# Nanobody Substitutions Against a Redoxin Domain-Containing Protein

The target is a redoxin domain-containing protein from Actinomycetes, and the sequence may be one domain of it.

Target sequence: IRGLHCPVCRKQLSELDKRLTDLREAGVGRVVAVSMESAERSAQLVEQWHLDNLPVAHGLSEEAARDWGLHLSHAIKDGEPDVFNEPGMFVLDQDGTLFWSSVASMPFGRPAVDDLIAGLRFVQKHDYPARGAA

Starting nanobody sequence: QVQLVESGGRLVQTGGSLRLSCAASGDISSIYLEGWFRQAPGKEREFVAAILVSLGVTYYADSVAGRFTISRDNAKNTVALQMNSLKPEDTAIYYCAANKFIGRGRYYKYWGQGTQVTVSS

Every structure and every change in binding described here is computed, not measured; residues are numbered sequentially along each chain.

## CDR1 and its neighbours

Q: The first candidate makes two substitutions in the nanobody, L to G at position 33 and Y to L at position 108. In CDR1, L33 rests against G96 and T97 in a loop of the target. In CDR3, Y108 hydrogen-bonds to the backbone of D95 and lies against T97. What happens when both side chains are cut back?

A: Predicted binding is reduced, and the parent sequence stays. The model gives no trustworthy view of the new contacts. A likely reason is that glycine has no side chain to cover the loop, while leucine has no hydroxyl for hydrogen bonding.

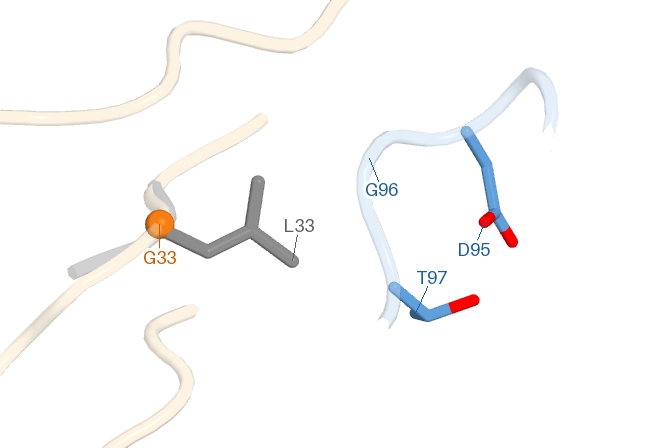
L to G at position 33, laid onto the parent's pose, with the old side chain gray, the new residue orange and target residues D95, G96 and T97 blue. These views use one predicted model apiece and draw its polar contacts as dashes; the discussion ignores those that don't recur across predictions.

Q: Does a different nonpolar residue serve at position 33? This candidate pairs L to M there with L to P at position 55. L33 still covers the target's G96 and T97, and L55, in CDR2, sits against W68 on a target helix.

A: The pair is predicted to be strongly deleterious, so the parent sequence is kept. The new contacts can't be read reliably. Proline restricts the backbone and may disturb CDR2, but the two substitutions are not separated.

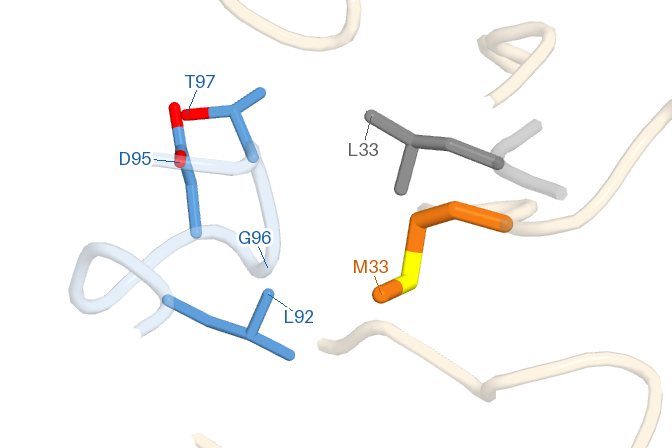
L to M at position 33, near target residues L92, D95, G96 and T97.

Q: What do Y32 and S54 contribute? Y to A at position 32 removes a CDR1 ring that lies against the target's W68. S to A at position 54 removes a CDR2 hydroxyl from a residue that touches A64, on the target's helical face.

A: The predicted effect is negative, and the parent sequence is unchanged. No dependable contacts are available for either alanine. The loss of the aromatic ring beside W68 is a plausible cause, though S54A could share the blame.

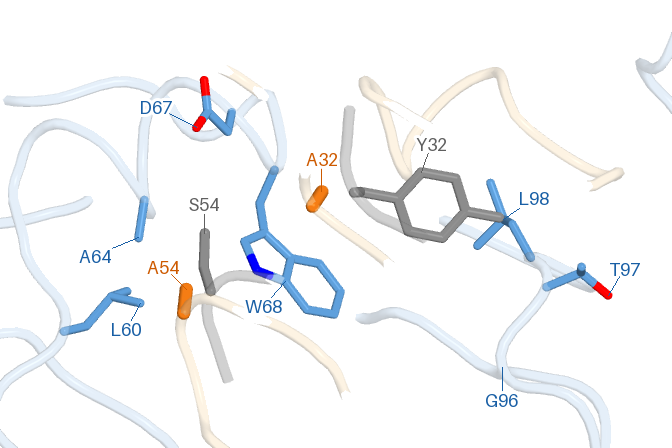
Y to A at position 32 and S to A at position 54, with target residues including L60, A64, D67, W68 and G96.

## CDR2 over the target's helices

Q: Can position 54 do without a side chain? The candidate combines S to G at position 54 with T to S at position 58. S54 sits against the target's A64, while T58, also in CDR2, only grazes R30 in a target loop.

A: This candidate is expected to reduce affinity, and it is not carried forward. G54 only brushes L60 and A64. The backbones of S58, S30 and V53 gain hydrogen bonds to R30, D67 and W68, respectively. Those gains evidently don't compensate in the prediction, perhaps because glycine leaves the helical surface poorly covered.

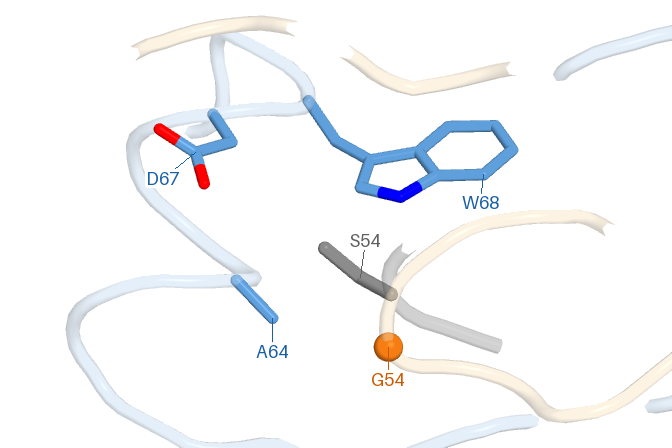
S to G at position 54, near target residues A64, D67 and W68.

Q: How much change can L52 and R106 take? L to P at position 52 alters a CDR2 residue that rests on the target's W68 and L92. R to K at position 106 alters a CDR3 residue lightly touching T97 and F99, and keeps its positive charge.

A: Predicted binding is greatly reduced, so the parent sequence remains. The resulting contacts are too uncertain to describe. Proline offers less nonpolar bulk than leucine and a stiffer backbone, which makes L52P a reasonable suspect, but nothing isolates it from R106K.

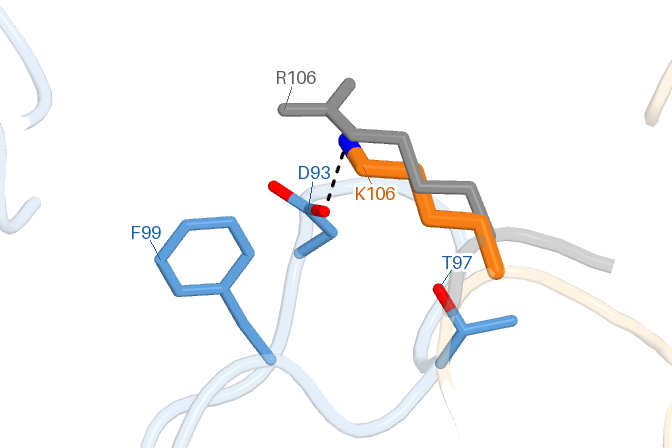
R to K at position 106, near target residues D93, T97 and F99.

Q: What if the edge of the interface is altered instead? S to G at position 30 changes a CDR1 residue that grazes the target's D67. T to D at position 58 puts a negative charge where threonine lightly touches R30.

A: The pair is predicted to be neutral, and the parent sequence is retained. G30 still grazes D67, and D58 makes a hydrogen bond to R30 through its backbone. Since that bond doesn't use the new acid group, it is perhaps unsurprising that the added charge brings no clear benefit.

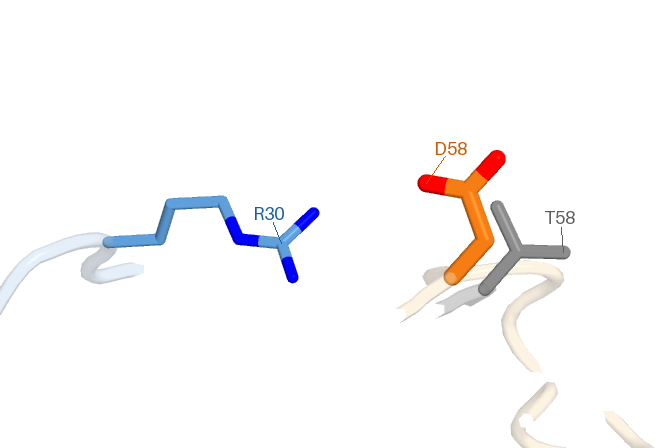
T to D at position 58, facing target residue R30.

Q: Would a larger nonpolar side chain suit position 54? The candidate joins S to L there with G to R at position 103. Before the change, S54 touches the target's A64, and G103, in CDR3, makes slight contact with G132.

A: Predicted binding is improved, and both substitutions enter the new parent sequence. L54 now lies against L60 and W68, while R103 only skims L98. Y32 gives up its packing against W68. Leucine's greater nonpolar surface probably suits this helical patch, although the pair shares the credit.

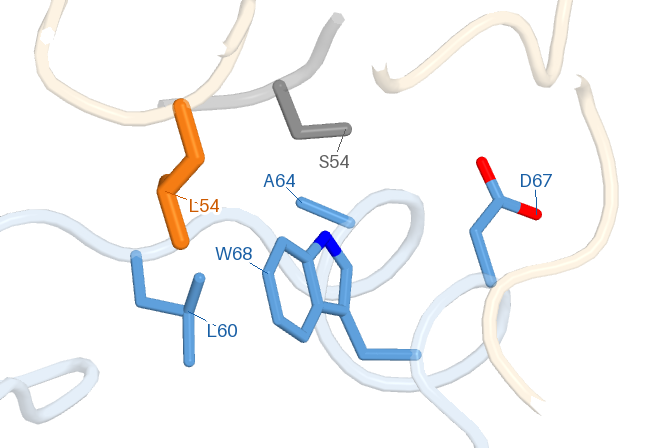
S to L at position 54, near target residues L60, A64, D67 and W68.

Q: Can the bulk be moved one residue along? L to G at position 54 removes the side chain resting on the target's L60 and W68. L to F at position 55 enlarges a neighbour that, in this pose, sits against A57.

A: The combination is predicted to destabilize the complex severely; the parent sequence holds. F55 reaches V34, L60 and W68, G54 merely skims A64, and Y32 regains W68. S30 loses its hydrogen bond to D67. Bulk at 55 seemingly can't stand in for leucine at 54, though the contacts don't fully explain so large a drop.

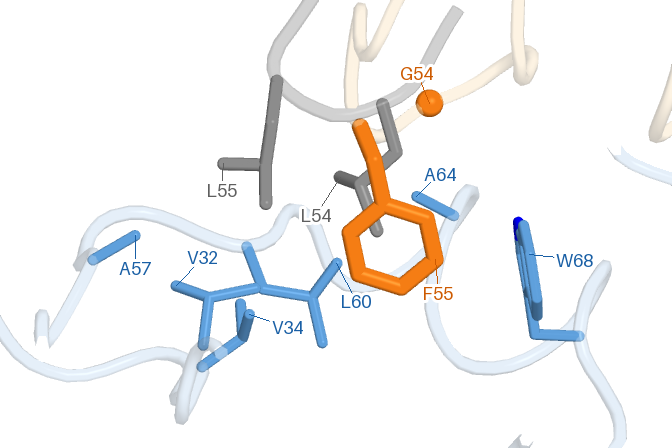
L to G at position 54 and L to F at position 55, with target residues including V34, A57, L60, A64 and W68.

## CDR3 against the strand and loop

Q: What do a lost hydroxyl and an added ring do together? Y to F at position 32 changes a CDR1 residue lightly touching the target's W68 and G96. I to F at position 102 changes a CDR3 residue nestled against W68, F90 and L98.

A: A strongly negative effect is predicted, and neither substitution is kept. The new contacts remain unresolved. Phenylalanine is bulkier than isoleucine and may not fit the same nonpolar site, but the loss of the hydroxyl at 32 can't be excluded.

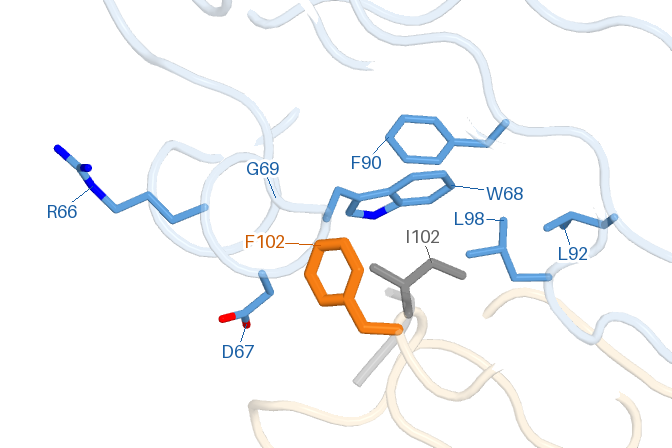
I to F at position 102, with target residues including D67, W68, F90, L92 and L98.

Q: Is leucine, isoleucine's isomer, an easy exchange at position 102? Here I to L, beside the target's W68, F90 and L98, comes with Y to Q at position 108. Y108 hydrogen-bonds to the backbone of D95 and lies against D95 and T97.

A: The candidate is predicted to be deleterious, leaving the parent sequence in place. The binder settles differently, and neither new residue holds a lasting contact. Y32 gains W68 and a hydrogen bond to the backbone of G96, but L33 loses T97 and L52 loses L92. Glutamine's lack of an aromatic ring may matter at 108.

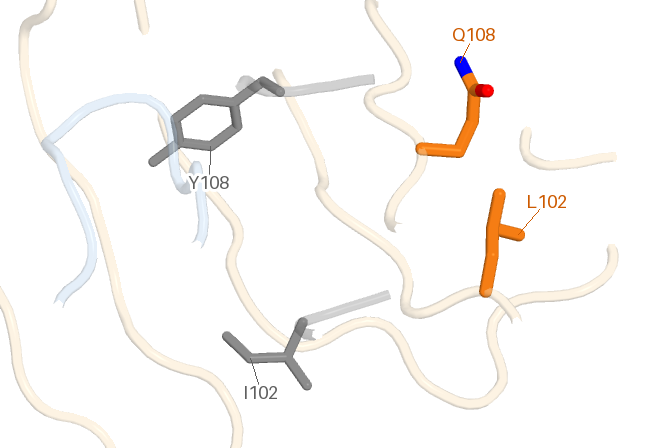
I to L at position 102 and Y to Q at position 108, with the parent binder laid onto the new pose and no target residue close enough to be drawn.

Q: How does the same nonpolar site receive a charge? I to R at position 102 replaces the side chain against the target's W68, F90 and L98. Y to K at position 107 alters a nearby CDR3 residue that just meets T97.

A: Affinity is expected to fall, and the parent sequence stands. R102 finds no stable partner, and K107 still only meets T97. Y32 gains contacts with W68 and the backbone of L98, but L54 trades L60 and W68 for E63. A charged arginine is probably a poor match for a largely nonpolar site.

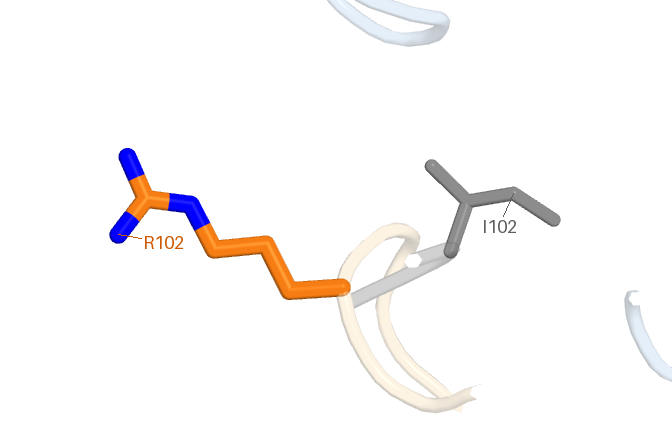
I to R at position 102, with the parent binder laid onto the new pose and no target residue close enough to be drawn.

Q: Can histidine replace R106? In the current pose, R106 hydrogen-bonds to the backbones of the target's L98 and R131 and lies against L98 and A133. R to H at position 106 is joined by T to Y at position 58, where threonine's backbone bonds to R30.

A: The predicted effect is negative, so the parent sequence persists. H106 keeps its packing against L98 and A133 but loses both hydrogen bonds, while Y58 preserves the backbone bond to R30. The missing bonds at 106 offer a likely explanation, with T58Y not ruled out.

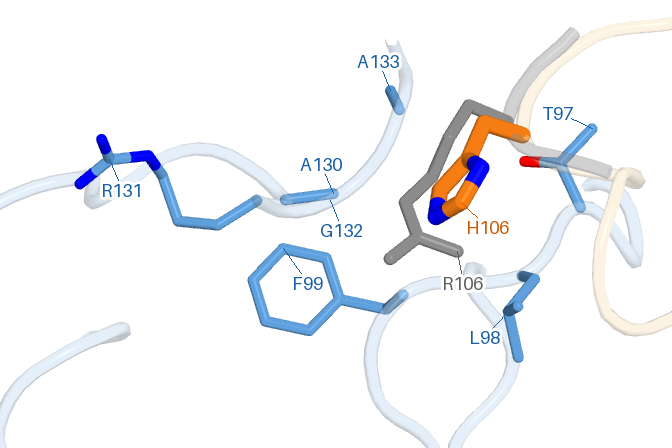
R to H at position 106, with target residues including L98, F99, R131, G132 and A133.

Q: What follows from removing one CDR3 arginine and adding another? R to G at position 103 takes away a side chain that skims the target's L98. Y to R at position 108 replaces the tyrosine bonded to the D95 backbone and resting on D95 and T97.

A: Predicted binding is reduced, and the parent sequence is retained. The pose moves, and neither new residue makes a durable contact. Y32 gains W68 and the backbone of G96, and F37 meets D95, but L33 loses T97 and L52 loses L92. Arginine can't replace tyrosine's aromatic surface, a probable weakness here.

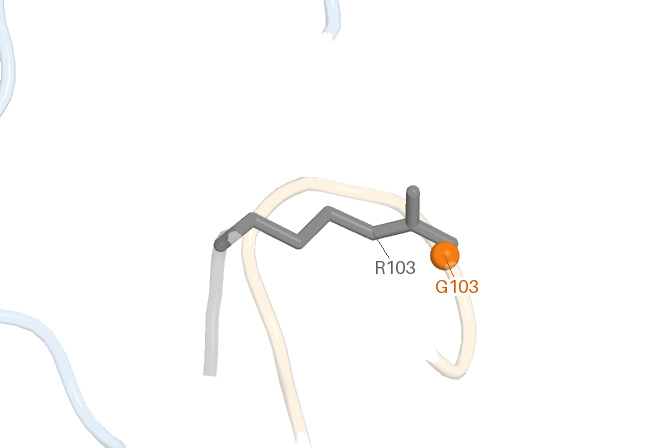
R to G at position 103, with the parent binder laid onto the new pose and no target residue close enough to be drawn.

## Position 59 and the loops around it

Q: Must position 59 be aromatic? Y to N there replaces a CDR2 ring lying against the target's Q94 and G96. It is paired with R to P at position 104, where the CDR3 arginine has no stable contact.

A: The pair is predicted to be beneficial, and both substitutions join the parent sequence. In a shifted pose, N59 hydrogen-bonds to R30 and to the backbone of Q94, while P104 rests on L98. L54 loses L60 and W68, but Y32 regains W68. Nonpolar proline plausibly suits L98, though the benefit can't be divided between the two.

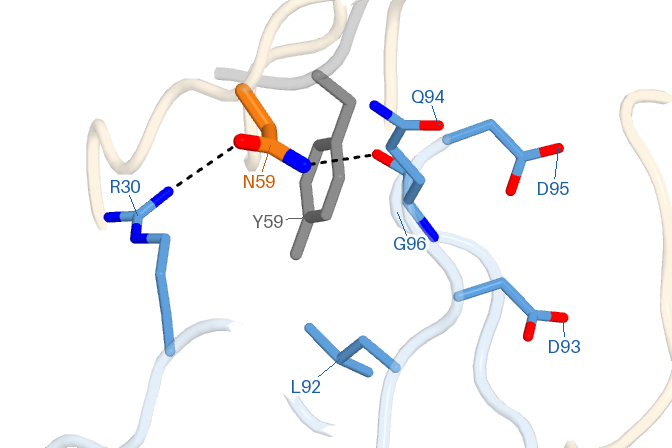
Y to N at position 59, with target residues including R30, L92, Q94, D95 and G96.

Q: Would a large ring and a new charge do more? N to W at position 59 replaces the asparagine bonded to the target's R30 and the Q94 backbone. V to E at position 57, also in CDR2, puts an acid where valine grazes R30.

A: This candidate is predicted to be markedly deleterious, and the parent sequence is kept. Yet E57 forms a salt bridge with R30, R106 forms another with D93, and W59 covers L92, Q94 and G96. A50 loses D95, and L54 loses D67. The listed contacts do not explain the result.

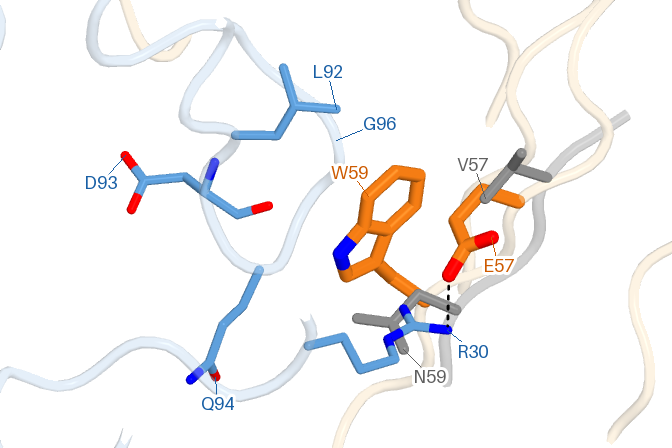
N to W at position 59 and V to E at position 57, near target residues R30, L92, D93, Q94 and G96.

Q: Can position 33 take a ring while position 55 takes a charge? L to F at position 33 enlarges the residue covering the target's G96 and T97. L to D at position 55 replaces the leucine against W68.

A: The complex is predicted to be heavily destabilized, so neither substitution is adopted. Its new contacts are not clear enough to interpret. Aspartate's charge probably sits badly against W68, but the larger ring at 33 may also contribute.

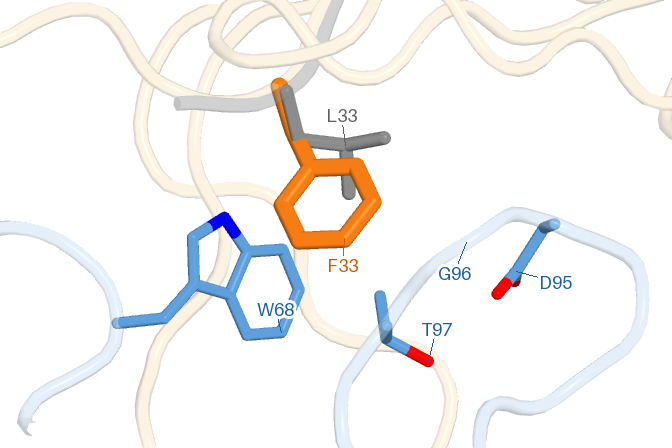
L to F at position 33, laid onto the parent's pose, near target residues W68, D95, G96 and T97.

Q: What about a smaller ring than tryptophan at position 59? N to F there gives up hydrogen bonds to the target's R30 and the Q94 backbone. N to L at position 99 changes a CDR3 residue without a stable contact.

A: Predicted binding is improved, and both substitutions are carried forward. F59 lies against L92, Q94 and G96, while L99 only skims T97. F47 loses Q94, and A50 loses D95. Nonpolar ring packing may outweigh the lost hydrogen bonds, but L99's share is unknown.

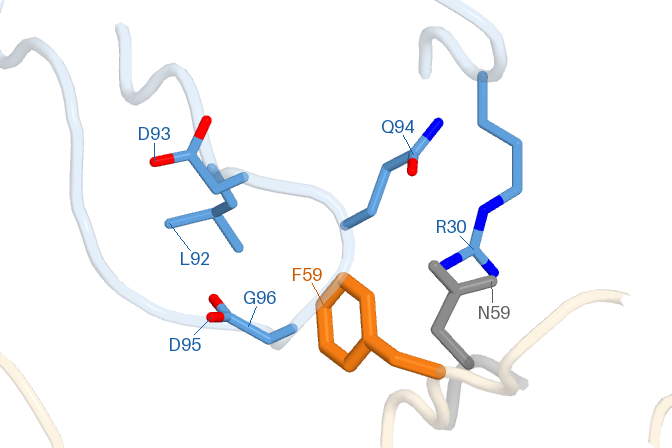
N to F at position 59, with target residues including R30, L92, Q94, D95 and G96.

## The assembled interface

The overall best candidate carries S54L, G103R, Y59F, R104P and N99L relative to the start, and its predicted binding is far better than the starting sequence's.

Final nanobody sequence: QVQLVESGGRLVQTGGSLRLSCAASGDISSIYLEGWFRQAPGKEREFVAAILVLLGVTFYADSVAGRFTISRDNAKNTVALQMNSLKPEDTAIYYCAALKFIRPGRYYKYWGQGTQVTVSS

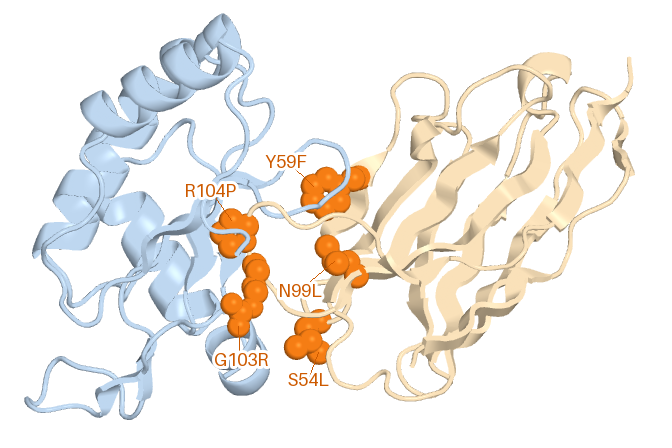
The whole final complex, with the target pale blue, the binder pale orange and the side chains that differ from the start shown as orange spheres.

## What this target wants from a binder

The predictions favor a nonpolar CDR2 surface over the target's helices. Leucines at 52 and 55 lie against W68, and L54 meets E63, A64 and D67. Alanine or glycine at 54 appears only in weaker candidates, as do proline at 52 and proline, phenylalanine or aspartate at 55.

Against the target's loop, the predictions favor leucine at 33, for G96 and T97, and tyrosine at 108, which pairs ring packing with a hydrogen bond to the D95 backbone. Tyrosine at 32 and isoleucine at 102 also meet W68, and no replacement tried at any of these four positions helps. At 102, even leucine does not, so shape may matter as well as polarity. Arginine at 106 bonds to the A133 backbone, and neither lysine nor histidine proves an adequate substitute.

Position 59 is subtler. Phenylalanine belongs to the best candidate, asparagine to an earlier improvement and tryptophan to a poor pairing with E57, so a ring alone promises nothing. Position 58 bonds to R30 through its backbone, which leaves its side chain less decisive.

What the predictions advise against is trimming the nonpolar contacts, placing charge at 55 or 102, or counting new salt bridges as gains in themselves. Every candidate changes two positions at once, so each lesson about a single residue remains an inference.